Minibinder variants against a Sphingomonadaceae MarR-family regulator

The target is a MarR-family DNA-binding transcriptional regulator from Sphingomonadaceae.

Target sequence: MILASSREARDRPRDRERLARIMLRSRERRKHSFPSVTFGEPGWDMILQLYVAYCAGEVIDVSGLCGCTGVSKTTALRHLDRLAAQQLVERLDDSADGRRIFVQPSKTLLEQTEQWLDAASLSLDIESS

Starting minibinder: SKRETIRALRAEQAELMAKVTSPEVMKALMKATGWSYPLVELALDLMFEKPFEQIDKLEAELQ

Modelled complex:
């Protein structure tokens, strides 16, 4: 399907970030409500967090990204390693800090995330508020 | 107290959200809509965003 509407293309960046933030807030609420339940999508949580940070012009380090998932650090690192092995994220040394490894989404991950959000927006008939 | 009432409202909304996102309800909604799990999840997330926002506003007004 061609998403070629000029009006919809103009509004998509704000729609994308808004949807990603809504999804993250909802996932956080569920983890809080059911702290003994492991929700099985740490990779998706990482993708959404990286996307929101990218939209905000912010950086996130490995510890912060792993902490957002609600699973053990070992499990979170395994999921991060899988994303990195698929070249969807990049780890970057912060030589100025010397102690932090930052994570950035690759161009490929950004494009795939945006494509999914755009398709979801059209399927749900979501407009900018 | 007003603070206790707001906590109860928030807990009720969280419980309702948890019930409608249960595996059984999610599977039924996926079948009824033909949508993927993440798409059904987003639709439900949008339904709950406004109620939680309203509860947040009530809590802020206690200041």
């Amino acid at each position: 399907m061609i998403l070629a509407s000029s009006r919809e293309a103009r509004d998509r960046p704000r729609d994308r970030e808004r949807l990603a933030r809504i999804m993250l807030r909802s996932r956080e609420r569920r983890k809080h409500s059911f702290p003994s339940v492991t929700f099985g999508e740490p990779g998706w949580d990482m993708i959404l967090q990286l996307y929101v940070a990218y939209c905000a012009g912010e950086v996130i380090d490995v510890s912060g990204l792993c902490g957002c998932t609600g699973v053990s650090k070992t499990t979170a690192l395994r999921h991060l390693d899988r994303l990195a092995a698929q070249q969807l994220v990049e780890r970057l040394d912060d030589s100025a800090d010397g102690r932090r490894i930052f994570v950035q989404p690759s161009k490929t991950l950004l494009e795939q995330t945006e494509q999914w959000l755009d398709a979801a927006s059209l399927s749900l008939d979501i407009e900018s508020s | 107290s007003k603070r206790e009432t707001i906590r109860a409202l928030r807990a009720e909304q969280a419980e309702l959200m948890a019930k409608v996102t249960s595996p059984e309800v999610m599977k039924a909604l996926m079948k009824a809509t033909g949508w993927s799990y993440p798409l059904v999840e987003l639709a439900l997330d949008l339904m709950f965003e406004k109620p939680f926002e309203q509860i947040d506003k009530l809590e802020a007004e206690l200041q």

All structures and binding outcomes here are computed predictions, and none has been measured.

The first variant is P38→F + E41→L, in the binder's third helix. P38 rests against target W116, and binder E41 forms salt bridges with target R27 and R30. Much weaker binding is computed for the pair, and the starting design remains the running best. The variant has no reliable bound pose. Removing an acid from between two arginines is a plausible cause, though the bulky phenylalanine may contribute.

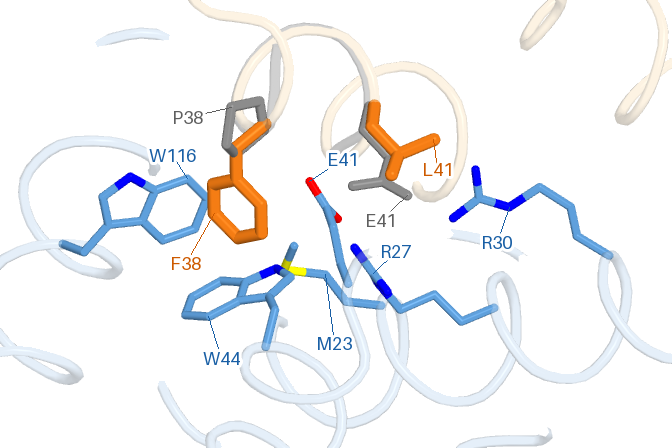
P38→F + E41→L laid onto the earlier pose near target R27, R30, W44 and W116, with old side chains gray, new ones orange and target residues blue. Each close-up shows one of several predicted models, with close polar atoms joined by dashes; some don't hold up in repeat predictions, and the text doesn't count them.

T21→W + L42→Y enlarges two binder residues: T21, on the first helix against target R30, and L42, on the third among target L19, M23, W116 and L124. The pair greatly weakens predicted affinity and is dropped. Its placement on the target is uncertain. Tyrosine may fit poorly in the leucine's hydrophobic site, but the two effects cannot be separated.

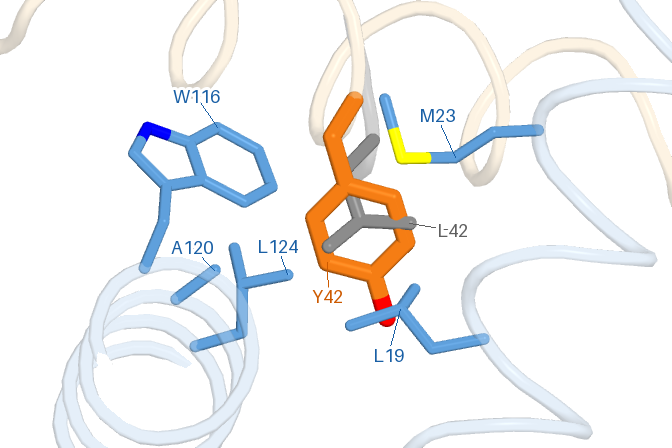
L42→Y among target L19, M23, W116, A120 and L124.

F48→Y adds a hydroxyl to a third-helix residue with no consistent target contact. With this swap, the binder is expected to bind more loosely, so phenylalanine stays. No dependable pose emerges, and the contacts do not explain the loss.

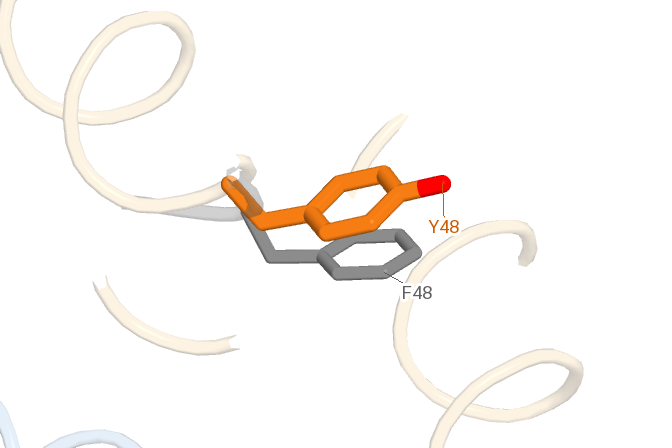
F48→Y, with no target residue close enough to draw.

E49→R reverses the charge of a third-helix residue that lies against target I22 and pairs with target R25 and R29. As a result, predicted affinity decreases sharply, and the swap is discarded. The new contacts cannot be assigned with confidence, but an arginine here probably replaces two attractive charge pairs with repulsion.

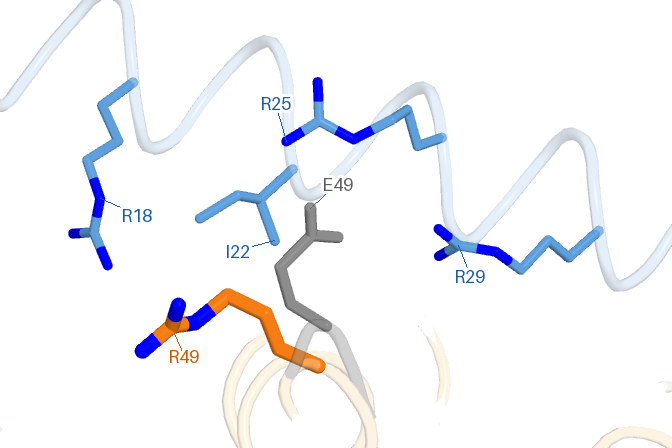
E49→R laid onto the earlier pose beside target R18, I22, R25 and R29.

A43→G + E49→S shortens that same glutamate and removes the binder methyl group that touches target L124. The variant is predicted to be strongly affinity-lowering and is not kept. It has no well-defined pose. Serine cannot form the salt bridges, and glycine both gives up packing and tends to destabilize helices, so either swap could be responsible.

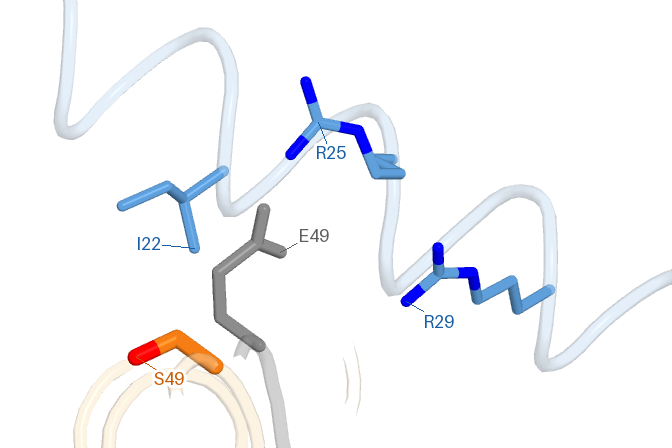
E49→S beside target I22, R25 and R29.

M17→D + T21→A alters the first helix, where M17 lies along target R29 and R30 and T21 touches R30. Tighter binding is computed, and this variant becomes the running best. D17 forms salt bridges with both arginines, while A21 nestles against target F34 and F39. Elsewhere, binder Q13, V20 and D56 pick up target R29, R30 and R25, respectively. Binder E49 and F52 lose target R29, and binder A18 draws away from target F34. Charge pairing and a closer approach to the aromatic loop residues could both help, although this comparison isolates neither.

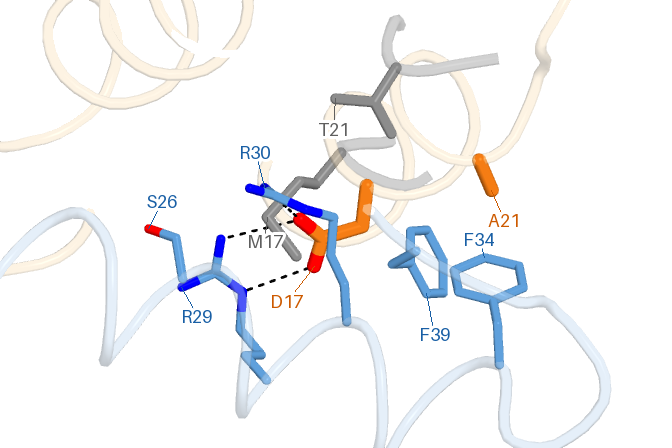
M17→D + T21→A with target S26, R29, R30, F34 and F39.

A18→E lengthens a first-helix residue that now only grazes target F34. The swap improves predicted affinity and joins the running best. E18 makes a fuller contact with F34 and forms no salt bridge to the target, which suggests that the benefit comes from a side chain long enough to lie against the ring.

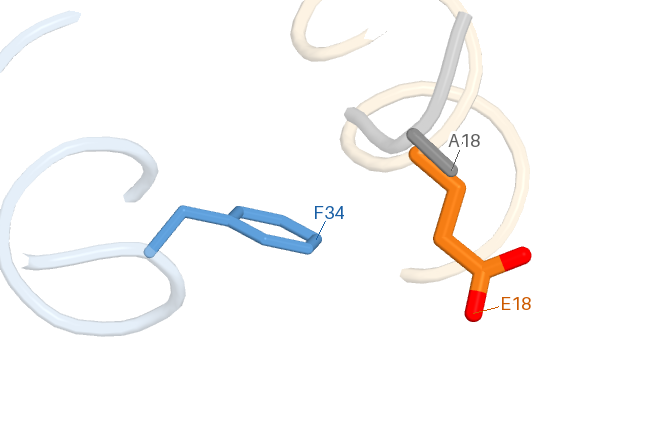
A18→E beside target F34.

P38→N replaces the binder proline, which in the running best touches target W44 and W116. Once the swap is made, the binder is modelled as binding far more loosely, so proline is retained. No trustworthy pose is available. Asparagine may sit poorly against the tryptophans or in the helix, but the cause is unclear.

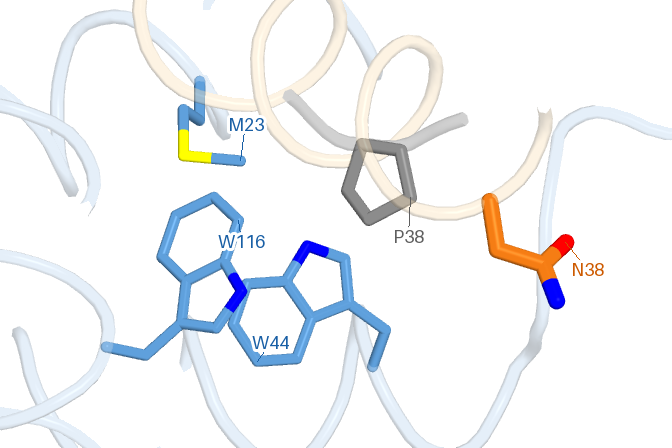
P38→N laid onto the earlier pose near target M23, W44 and W116.

P51→L changes a third-helix proline that makes no lasting contact with the target. Predicted affinity increases as a result, and the swap is carried forward. L51 also stays off the target, but nearby binder residues gain contacts: D45 with target S26, F48 with target R29, and E49 a salt bridge with target R25. Binder Q13, P38 and E49 let go of target R29, W44 and R18, respectively. Leucine supplies the backbone hydrogen-bond donor that proline lacks, so it may act indirectly by making the helix more regular.

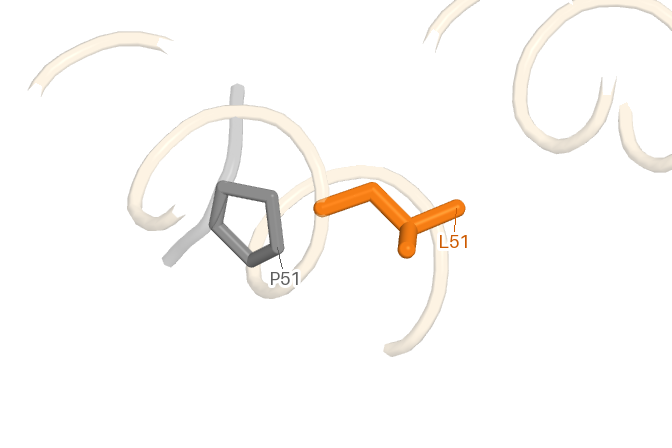
P51→L, with no target residue near enough to show.

W35→F + L42→W shrinks a binder loop residue that touches target L124 and enlarges the leucine seated against target M23, W116 and L124. The combination is computed to be strongly affinity-lowering and is set aside. Its bound arrangement is unresolved. Tryptophan could crowd the hydrophobic patch, though the smaller ring at position 35 could also matter.

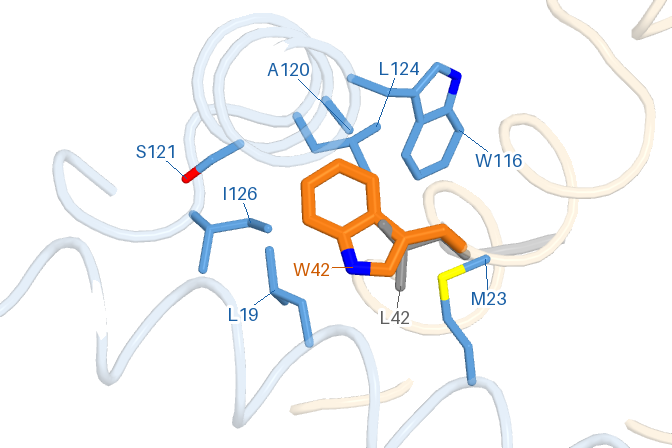
L42→W laid onto the earlier pose among target L19, M23, W116, A120 and L124.

W35→S puts a small polar residue in place of the loop tryptophan that leans on target L124. Computed binding is much weaker, and the running best is unchanged. The variant cannot be placed reliably. Serine is probably too short to cover the target leucine.

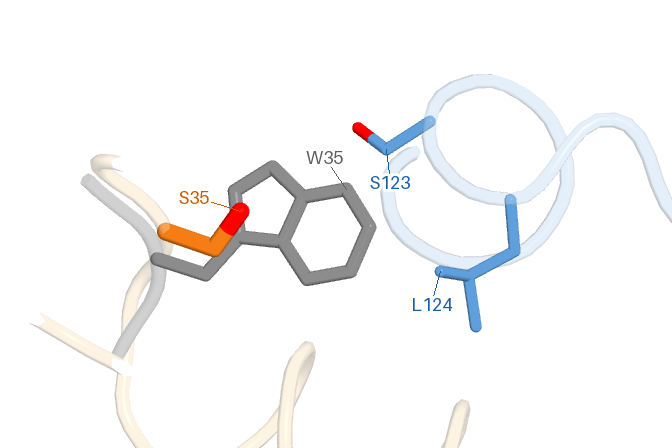
W35→S laid onto the earlier pose beside target S123 and L124.

E18→D removes one methylene from the binder residue lying against target F34, keeping its charge. This greatly weakens predicted affinity, so glutamate stays. There is no reliable pose to inspect. Shorter reach and aspartate's lower helix propensity may both count, and negative charge alone does not seem to be what this position needs.

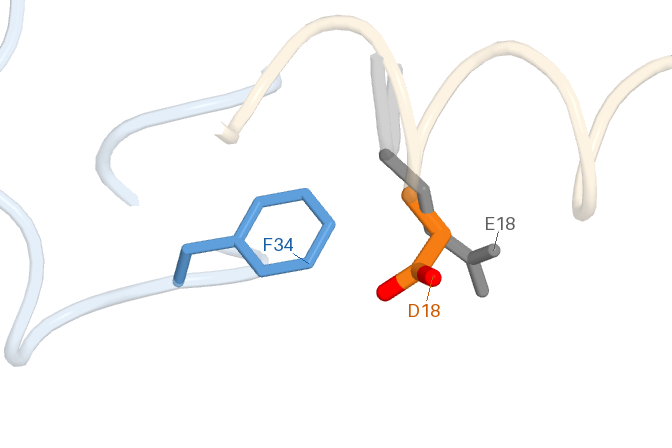
E18→D laid onto the earlier pose next to target F34.

D17→E + E49→L changes two binder acids. D17 pairs with target R29 and R30 and touches F34, while E49 pairs with target R25 and touches I22. With both swaps, the binder is expected to bind far more loosely, and neither is kept. The pose is uncertain. Leucine cannot pair with R25, in keeping with the other losses when E49 is replaced, but a longer acid at position 17 might also be misaligned.

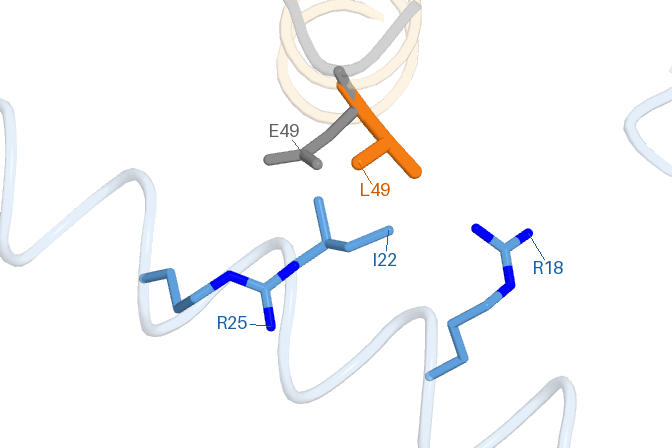
E49→L laid onto the earlier pose near target R18, I22 and R25.

P38→S returns to the binder proline, which now rests on target W116. Predicted affinity holds at about the same level, and the running best keeps proline. S38 still touches W116, while binder V20 loses target F39. The proline ring thus appears dispensable, and the contacts do not explain why serine is tolerated when asparagine is not.

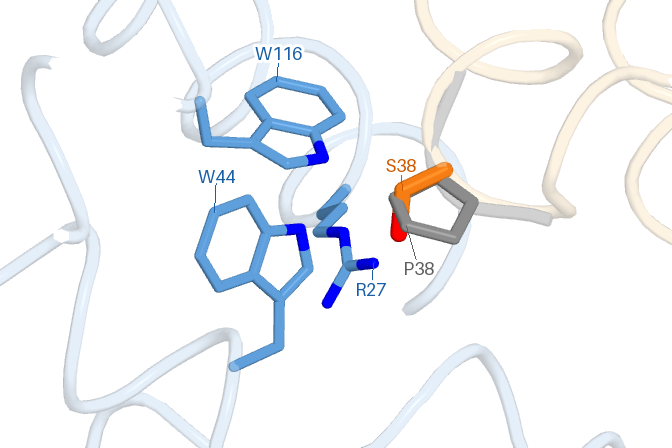
P38→S with target R27, W44 and W116.

P38→Q + L39→E replaces that proline along with the neighbouring leucine, which touches target A120 and L124. The variant is predicted to be roughly affinity-preserving and is not adopted. Q38 lies against target W44 and W116 and hydrogen-bonds to the target's own E41. Binder E39 only brushes target W116, S123 and L124, and binder V20 again loses target F39. Gains at one position may offset losses at the other, or both swaps may be nearly neutral.

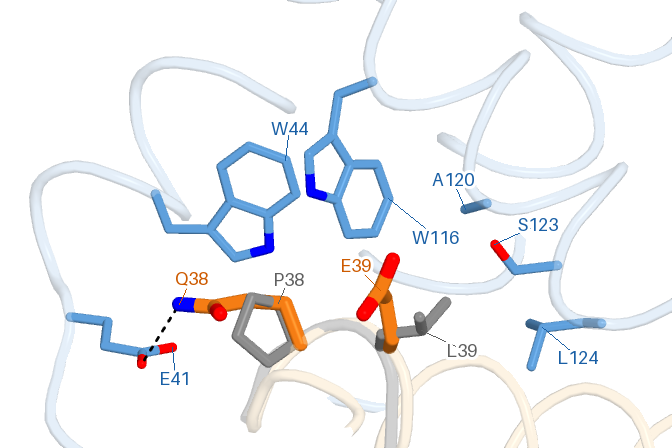
P38→Q + L39→E with target E41, W44, W116, A120, S123 and L124.

D17→A removes the binder carboxylate that bridges target R29 and R30, beside F34. Much weaker binding is computed, so aspartate stays. A17 has no consistent target contact, and binder D45 loses its salt bridge to target R30. Binder V20 and A43 also part from target F39 and L124, although binder W35 and L42 gain target E127 and L19. This single swap suggests that the aspartate's charge pairs help seat the wider interface.

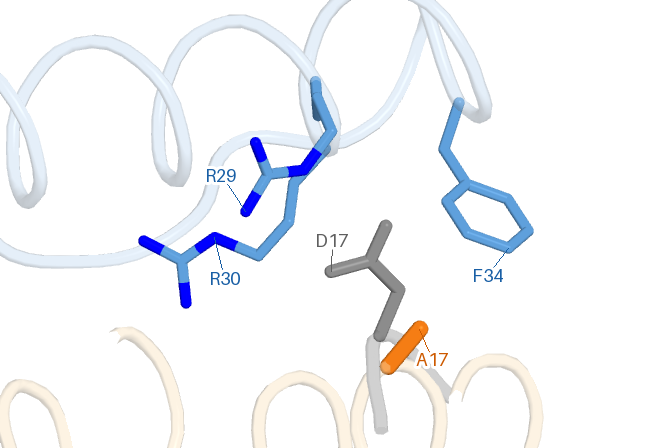
D17→A beside target R29, R30 and F34.

W35→K puts a long, flexible, charged residue where the loop tryptophan meets target L124. With this swap, the binder is predicted to bind about as before, and the running best keeps tryptophan. K35 maintains the L124 contact and hydrogen-bonds to both the side chain and backbone of target S123, while binder L39 gains target W116. Lysine's aliphatic stem apparently provides the reach that serine lacks.

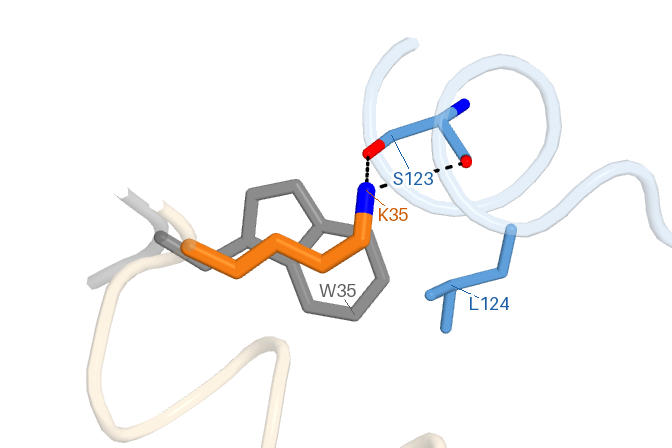
W35→K next to target S123 and L124.

E41→W + L42→M replaces the binder glutamate paired with target R27 and R30, and the leucine that meets target M23, W116 and L124. The pair severely weakens modelled affinity and is dropped. No convincing pose is found. Lost salt bridges and added bulk at position 41 are likely contributors, but methionine's share is unknown.

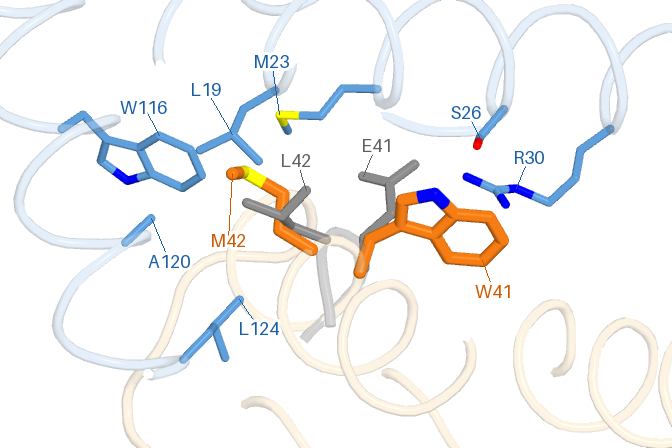
E41→W + L42→M laid onto the earlier pose near target M23, S26, R30, W116 and L124.

L39→I moves the branch point of the third-helix side chain that touches target A120 and L124. The binder is expected to bind much as before, so leucine stays. I39 contacts target W116 instead, suggesting that this hydrophobic surface offers more than one comparable way to pack.

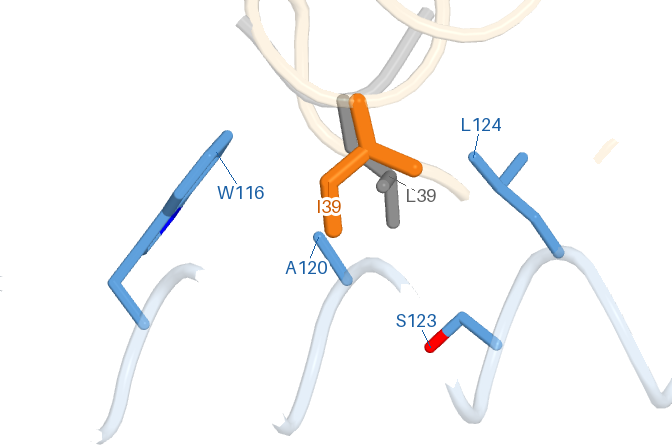
L39→I with target W116, A120, S123 and L124.

The best design overall carries M17→D + A18→E + T21→A + P51→L. It is predicted to bind far more tightly than the starting design, and its interface is modelled with confidence.

Final sequence: SKRETIRALRAEQAELDEKVASPEVMKALMKATGWSYPLVELALDLMFEKLFEQIDKLEAELQ

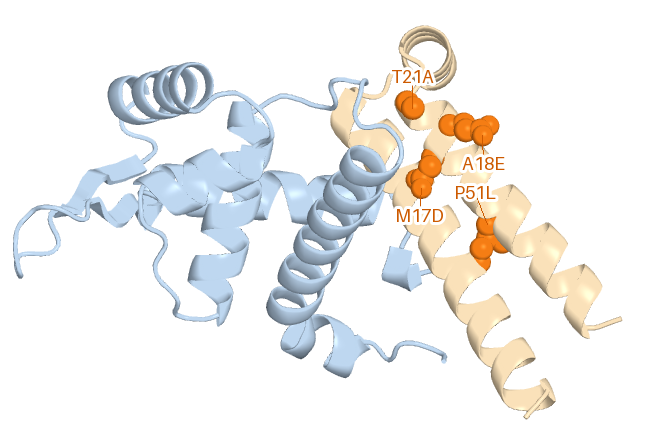
The whole final complex, with the target pale blue, the binder pale orange and the side chains that differ from the start as orange spheres.

The predictions favor a binder that meets this target's arginines with acids: D17 for target R29 and R30, E41 for target R27 and R30, D45 for target R30, and E49 for target R25. Single swaps support this at binder positions 17 and 49, whereas position 41 is only changed in pairs and position 45 is untested. Beside these charges, target F34 and F39 are well served by a small A21, with the longer E18 reaching F34.

On the hydrophobic patch around target M23, W116 and L124, the predictions favor keeping binder L42, although each replacement comes with a second swap. Binder position 35 appears to need a side chain long enough to cover target L124, such as tryptophan or lysine, while positions 38 and 39 allow some variety. In the binder's third helix, leucine is preferred to proline at 51 and phenylalanine to tyrosine at 48. The changes to avoid in the binder are removing or reversing the interface acids, serine at 35, aspartate at 18, asparagine at 38 and, less certainly, large aromatics at 21, 41 or 42.